# Sequence variation in a nanobody against a DUF3850 protein

The starting design was a 116-residue nanobody (VHH), modelled against the strands and adjoining loops of a DUF3850 domain-containing protein from Lachnospiraceae. All structures and mutational effects were inferred by computation, not measured.

Target sequence: MNIDKVMEDIKNGTIEHDLKILPEYFDDVQSGRKKFELRKNDRNYQPGDIFVLREWNGNYTGRFYIGSIGYVLEGCIEHGLIPGYCIFCW

Starting nanobody: EVQLVESGGGLVQAGGSLGLSCSASGLILGTLTDGWYRQAPGKQREFVARILSDGSTKYADTVKGRFTISRDNAKNTVYLQMNSLKPEDTAVYYCSSLERGVGIYWGQGTLVTVSS

Folding the sequences together gives this model.
Amino acid sequence: MNIDKVMEDIKNGTIEHDLKILPEYFDDVQSGRKKFELRKNDRNYQPGDIFVLREWNGNYTGRFYIGSIGYVLEGCIEHGLIPGYCIFCW
Amino acid sequence: EVQLVESGGGLVQAGGSLGLSCSASGLILGTLTDGWYRQAPGKQREFVARILSDGSTKYADTVKGRFTISRDNAKNTVYLQMNSLKPEDTAVYYCSSLERGVGIYWGQGTLVTVSS
């Protein structure tokens, strides 16, 4: 139901990042315990971008979490984070 | 129950200015991202501007330097000041607001026509 509007917003570019998330981490995000994502920065994540995390366990389950990026930490050796990776939070 | 209501659209000559506003009810602006999009006839809706909870802003390249987004939290209202308008800016302008974990709300739109 709401997923249909989300899919439309992905298609028209309103949601910049459509990302898979495993069920375990989805529960952490939905509860508010997890407020960040560690990702390969192959999508040019920027503050203000709208993202959706779609729960996926080999198939999309229909659950999703939508938010906007507040801050992006680019990977570097000083952070112990492989260059080309980033952490973004909301 | 949630409503976003745009106002301020109209006809303006190229080079002119126009201010849009968007009042929200049933939703508090400024918690995540509020923004403006536009849709010209026969085209897809496109991003214009966003304002984040910390007040920082993002603009489409086509409007940078001409448009300014702002928000008045006390009035629960987001604004778009459009200067140096061009015929290419003609579109229906939509206010949007993101509610974390729920989705994106859209206003009904307000028409801006820029004549040459």

Numbering is sequential along each chain, and residues belong to the nanobody unless assigned to the target. CDR3 lay over target I50 and Y65 to S68, CDR2 met target E16 and D49 through salt bridges, and CDR1 reached target S68. Framework residues Y37 and W106 rested against target T14. Each variant was compared with the parent sequence, the best design up to that point.

## 1. T33Y

In CDR1, T33 hydrogen-bonded to target S68. Replacing it with tyrosine was predicted to be severely damaging. No reliable complex emerged, perhaps because the ring was too large for the space.

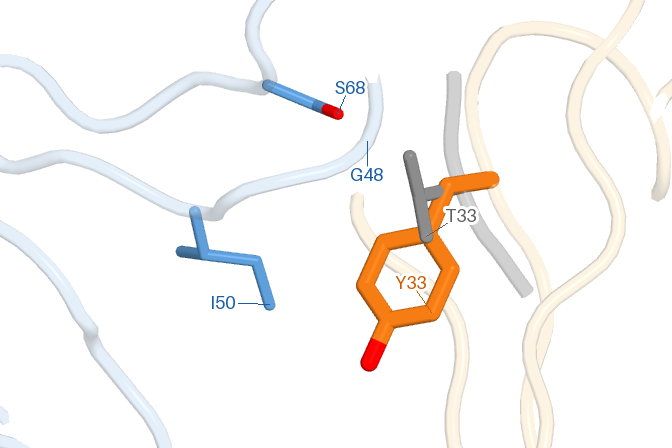
T33Y beside target G48, I50 and S68, with the old side chain gray, the new one orange and target residues blue. Throughout, dashed lines are the polar contacts of just the one model drawn; the text follows the consensus of the predictions, so the two can differ.

## 2. T33N

T33N exchanged the same partner of target S68 for an amide. The variant was a better predicted binder and became the parent sequence. N33 kept the bond, added another to the target G48 backbone and touched target I50. A compact polar group apparently suited the site, although R50 and L98 lost their packing on target I50.

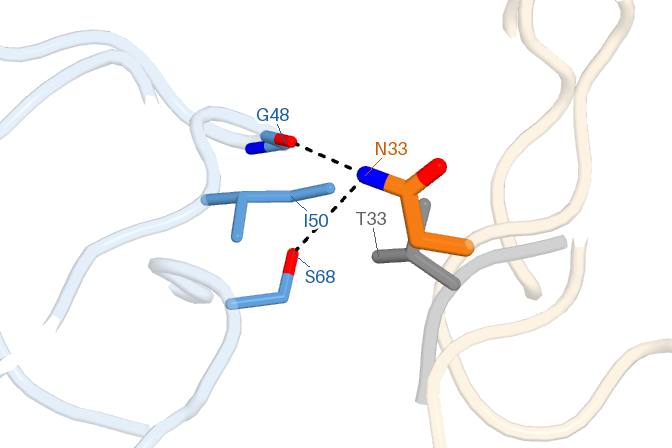
T33N with target G48, I50 and S68.

## 3. G30S/N33T

G30, in CDR1, had no steady target contact, whereas N33 engaged target G48, I50 and S68. G30S/N33T was predicted to be highly advantageous and was carried forward. T33 again bonded to target S68, and R50 regained target T14 and I50. Only G30S now separated the sequence from the start, so serine explained the net gain. It made no steady contact and may have stiffened the loop.

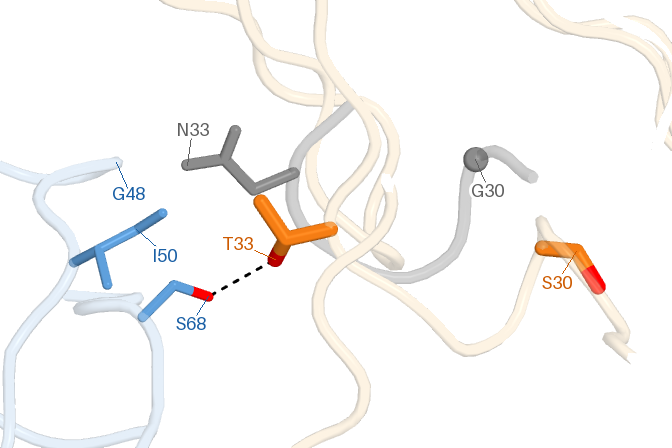
G30S/N33T with target G48, I50 and S68.

## 4. E99F

The CDR3 residue E99 only grazed target I66. Phenylalanine here gave a poorer predicted binder. F99 was equally peripheral, so the contacts did not explain the loss.

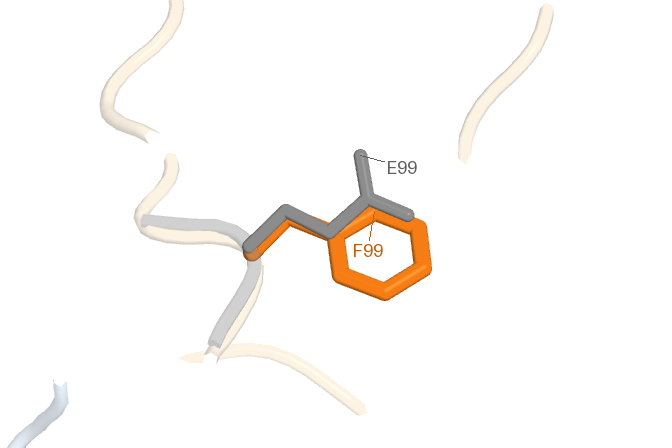
E99F, with no target residue near enough to draw.

## 5. T31S/S56T

Neither T31 in CDR1 nor S56 in CDR2 consistently touched the target. T31S/S56T was predicted to be tolerated, with essentially no change, and was not retained. Both conservative replacements stayed clear of the interface.

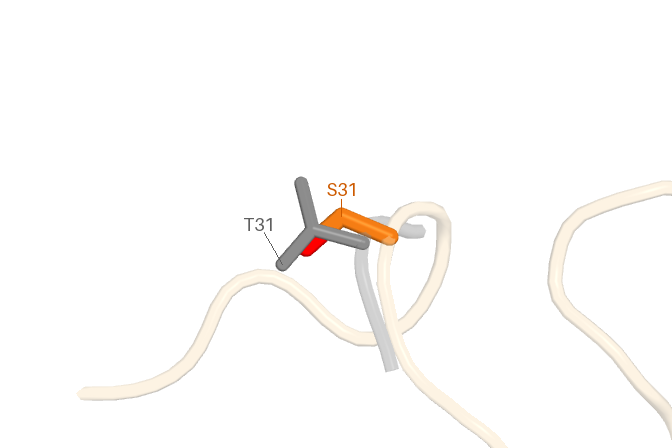
T31S, with no target residue within drawing range.

## 6. I104E/Y105T

Within CDR3, I104 packed against target I50 and I66, while Y105 had no regular partner. A much poorer predicted binder resulted from I104E/Y105T, and its placement was uncertain. A carboxylate against two isoleucines would be unfavorable, though the mutations were not separated.

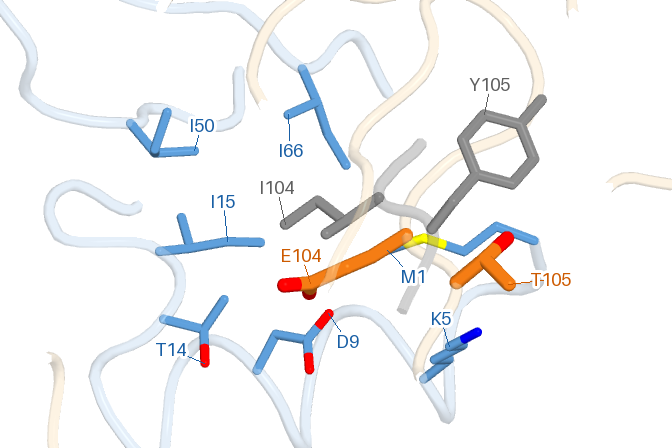
I104E/Y105T with target residues including I50 and I66.

## 7. T33L/R100T/G101F

T33 bonded to target S68, R100 lay against target Y65 and W90, and G101 made a backbone-to-backbone hydrogen bond with target I66. The three mutations together were predicted to be strongly damaging. L33 packed on target I50 and S68 without bonding, T100 disengaged, and F101 merely brushed target M1. A new bond from the I104 backbone to target K5 apparently could not compensate.

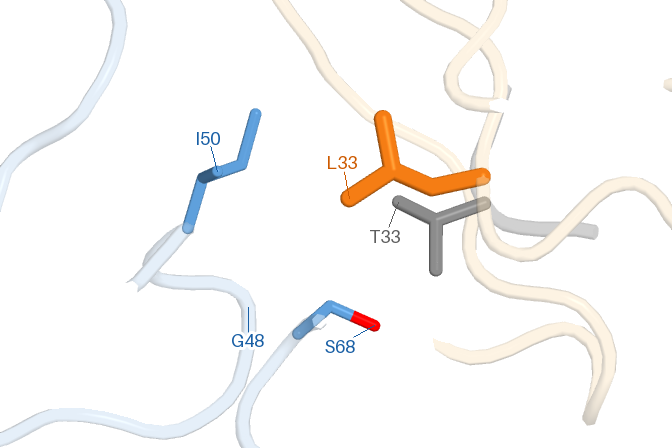
T33L with target G48, I50 and S68.

## 8. L98P

L98, in CDR3, covered target I50, I66 and G67. With proline in its place, the nanobody was a far poorer predicted binder and had no dependable pose. Proline probably removed hydrophobic reach and may also have distorted the backbone.

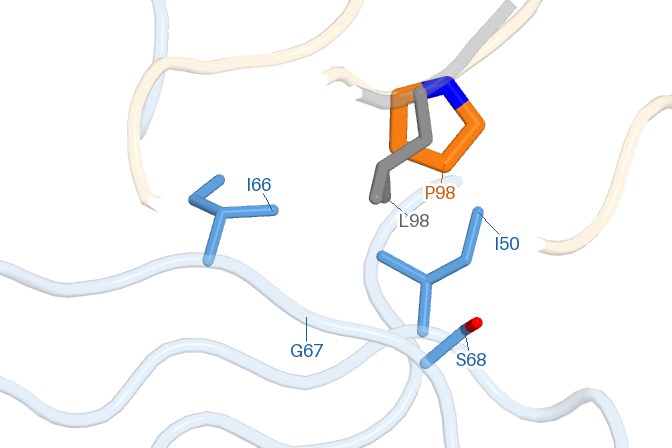
L98P with target I50, I66, G67 and S68.

## 9. T33H/L98E

This pair altered both the hydrogen bond from T33 to target S68 and the packing of L98 on target I50, I66 and G67. It was predicted to be very damaging. The complex could not be placed with confidence, and either histidine's bulk or a charge on the nonpolar patch might have been responsible.

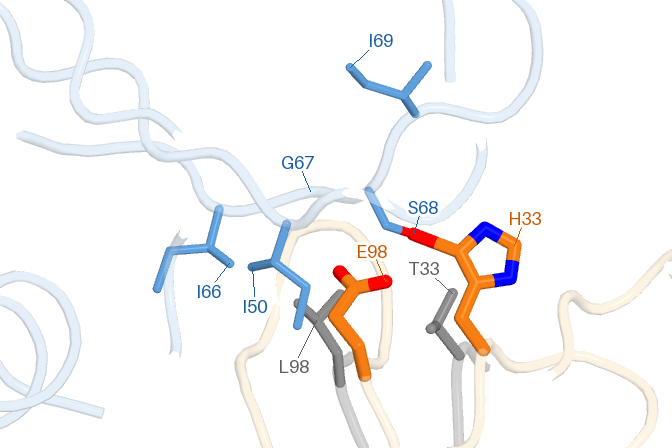
T33H/L98E with target I50 and I66 to I69.

## 10. G101R/Y105R

Arginine replaced both G101, the backbone partner of target I66, and Y105, which lacked steady contacts. The variant was a substantially poorer predicted binder. R101 only skimmed target F64, R105 found no partner, and R100 left target W90 while bonding to target Y65. Disruption of the backbone pairing was a plausible cause.

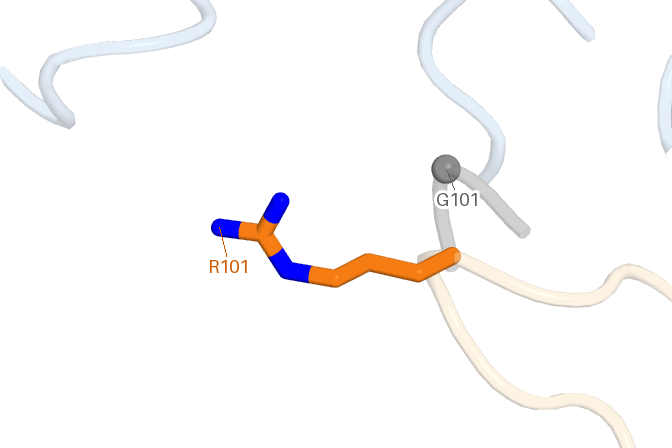
G101R, with the old binder superposed on the new pose and no target residue near enough to draw.

## 11. G101V/G103F/I104Y

G101 paired with the target I66 backbone, G103 lightly touched target M1 and I66, and I104 packed on target I50 and I66. Enlarging all three was predicted to be heavily damaging. No convincing pose remained, suggesting that CDR3 could not accommodate the combined bulk.

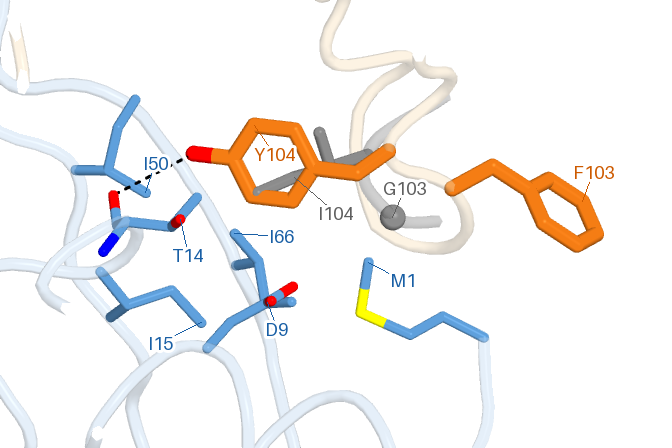
G103F/I104Y with target residues including M1, I50 and I66.

## 12. R50D/I104F/Y105D

R50, in CDR2, formed a salt bridge with target E16, bonded to the target T14 and G48 backbones and touched target I50. I104 met target I50 and I66, and Y105 had no stable contact. R50D/I104F/Y105D yielded a far poorer predicted binder with an unresolved pose. Aspartate would be expected to repel target E16, but its share of the loss was unknown.

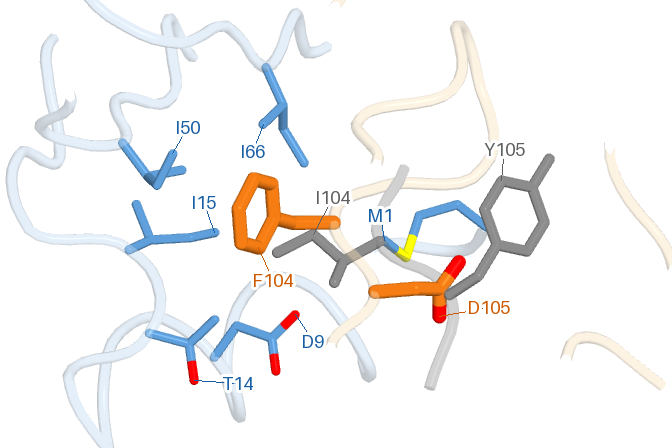
I104F/Y105D with target residues including T14, I50 and I66.

## 13. I28T/L29F/S30G

None of these CDR1 residues steadily touched the target. The combination was predicted to be markedly damaging. The replacements also stayed off the target, yet framework R45 lost its salt bridge with target D9, K58 left target G48, and R100 left target W90. This was consistent with an indirect role for S30, although its neighbors had changed too.

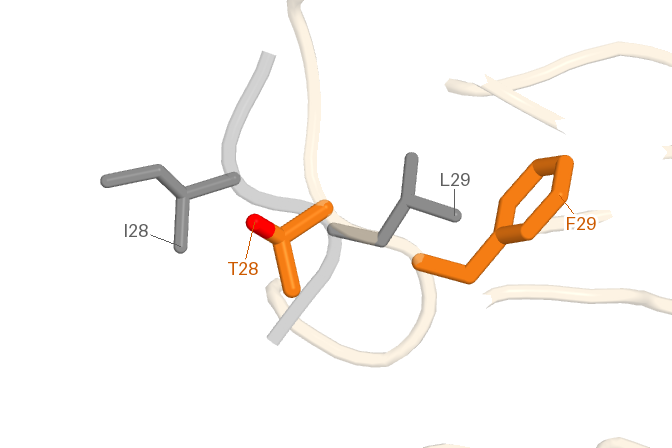
I28T/L29F, with no target residue close enough to show.

## 14. L98Y/V102I/I104T

L98 and I104 shared target I50 and I66, L98 also reached target G67, and V102 grazed target M1 and I66. Mutating them together produced a much poorer predicted binder. Its pose was indeterminate, possibly because a larger residue at 98 and a smaller, polar one at 104 spoiled the hydrophobic fit.

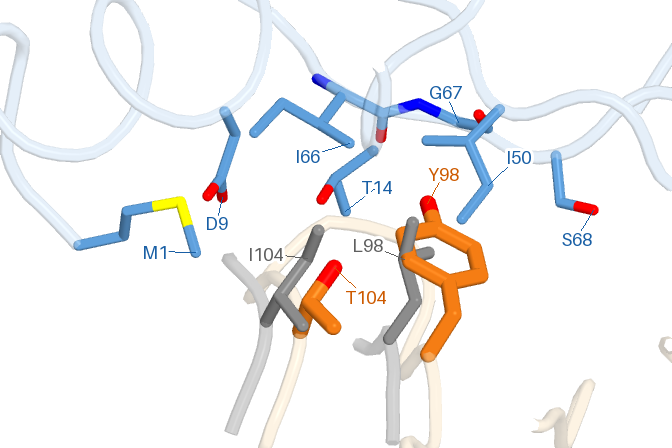
L98Y/I104T with target residues including I50, I66 and G67.

## 15. R100Y/V102I/G103F

R100 rested on target Y65 and W90, while V102 and G103 made glancing contact with target M1 and I66. R100Y/V102I/G103F was predicted to be severely damaging and gave no trustworthy complex. The added rings may have crowded the loop, but no single mutation could be blamed.

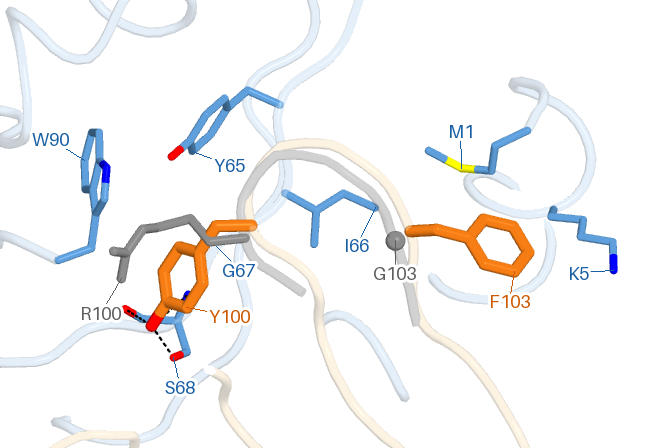
R100Y/G103F with target residues including Y65, I66 and W90.

## 16. G101R

Here G101, hydrogen-bonded to the target I66 backbone, was mutated alone. The result was a poorer predicted binder, though less so than G101R/Y105R. R101 bonded to the target Q30 backbone, while R100 took over the pairing with target I66 and lost target W90. This shift suggested that glycine allowed a better-fitting loop conformation.

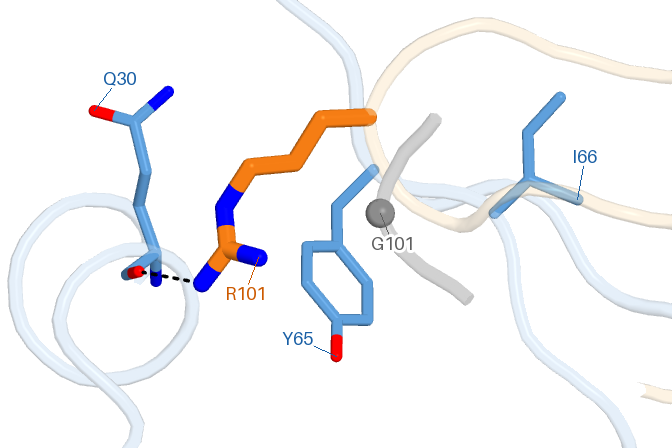
G101R with target Q30, Y65 and I66.

## 17. T33I

T33I kept the branching of threonine but removed the hydroxyl of the residue that bonded to target S68. The mutation was predicted to be highly damaging. I33 held no steady contact, and K58 lost target G48. With the tyrosine and asparagine results, this implied a need for both small size and polarity.

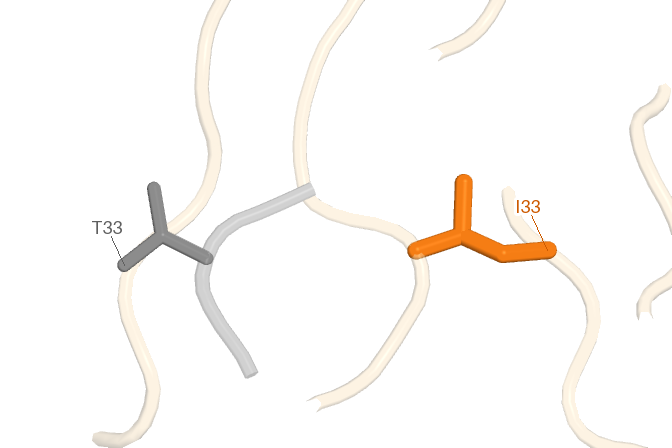
T33I, with the old binder overlaid on the new pose and no target residue in range.

## 18. L32N/L52R/S56T

In CDR2, L52 packed on target G48, whereas S56 and the CDR1 residue L32 had no consistent contacts. L32N/L52R/S56T was predicted to be advantageous and became the parent sequence. R52 hydrogen-bonded to the side chain and backbone of target S68 and lay along target I69 and G70. T56 brushed target P47 and G70, and N32 stayed unengaged. Arginine's reach offered a plausible explanation, although it was not tested alone.

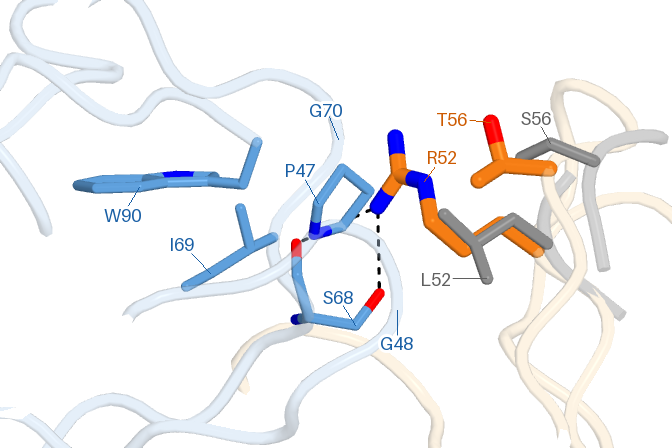
L52R/S56T with target residues including G48, S68, I69 and G70.

## 19. R52Y/V102A/I104F

R52 engaged target S68 to G70, V102 skimmed target M1, F64 and I66, and I104 packed on target M1 and I66. The triple variant was a far poorer predicted binder. Y52 turned to target G48, A102 disengaged, F104 moved to target T14 and I50, and T33 stopped packing on target S68. Together, these changes probably loosened the hold on that strand.

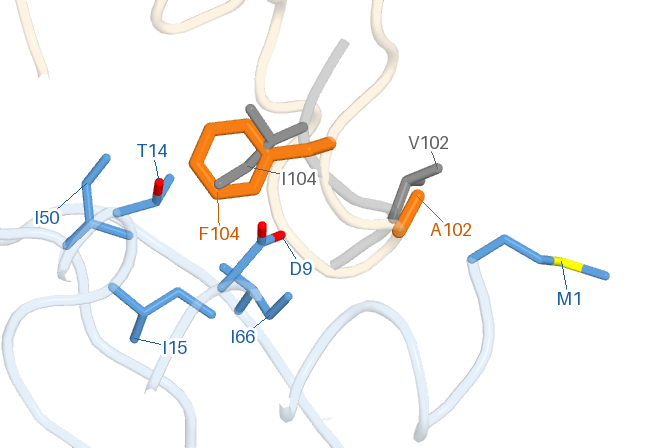
V102A/I104F with target residues including T14, I50 and I66.

## What the predictions favor

The best design was variant 18, carrying G30S/L32N/L52R/S56T. It was a far better predicted binder than the start, with a confidently modelled interface.

Final nanobody: EVQLVESGGGLVQAGGSLGLSCSASGLILSTNTDGWYRQAPGKQREFVARIRSDGTTKYADTVKGRFTISRDNAKNTVYLQMNSLKPEDTAVYYCSSLERGVGIYWGQGTLVTVSS

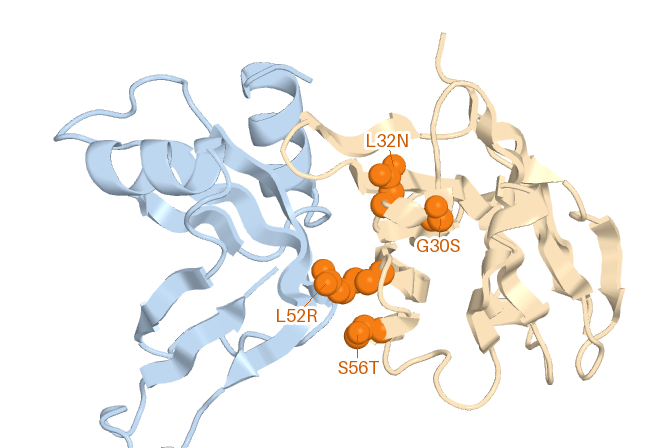
The final complex, with the target pale blue, the binder pale orange and side chains differing from the start as orange spheres.

The predictions favor a binder that combines packing and hydrogen bonding along the target strand from Y65 to G70. Aliphatic L98 and I104 covered the nonpolar surface around target I66, G101 paired with its backbone, and R100 lay against target Y65 and W90. Target S68 suited a small polar residue at 33 and, more tentatively, arginine at 52. Basic R45, R50 and K58 complemented target D9, E16 and D49, while Y37 and W106 packed on target T14. Away from the interface, serine was preferred to glycine at 30.

The predictions argue against bulky or nonpolar residues at 33, proline at 98, phenylalanine at 99 and arginine at 101. Acidic residues at 50, 98 or 104 and extra aromatic bulk in CDR3 also appear best avoided, although that evidence came mostly from combined mutations.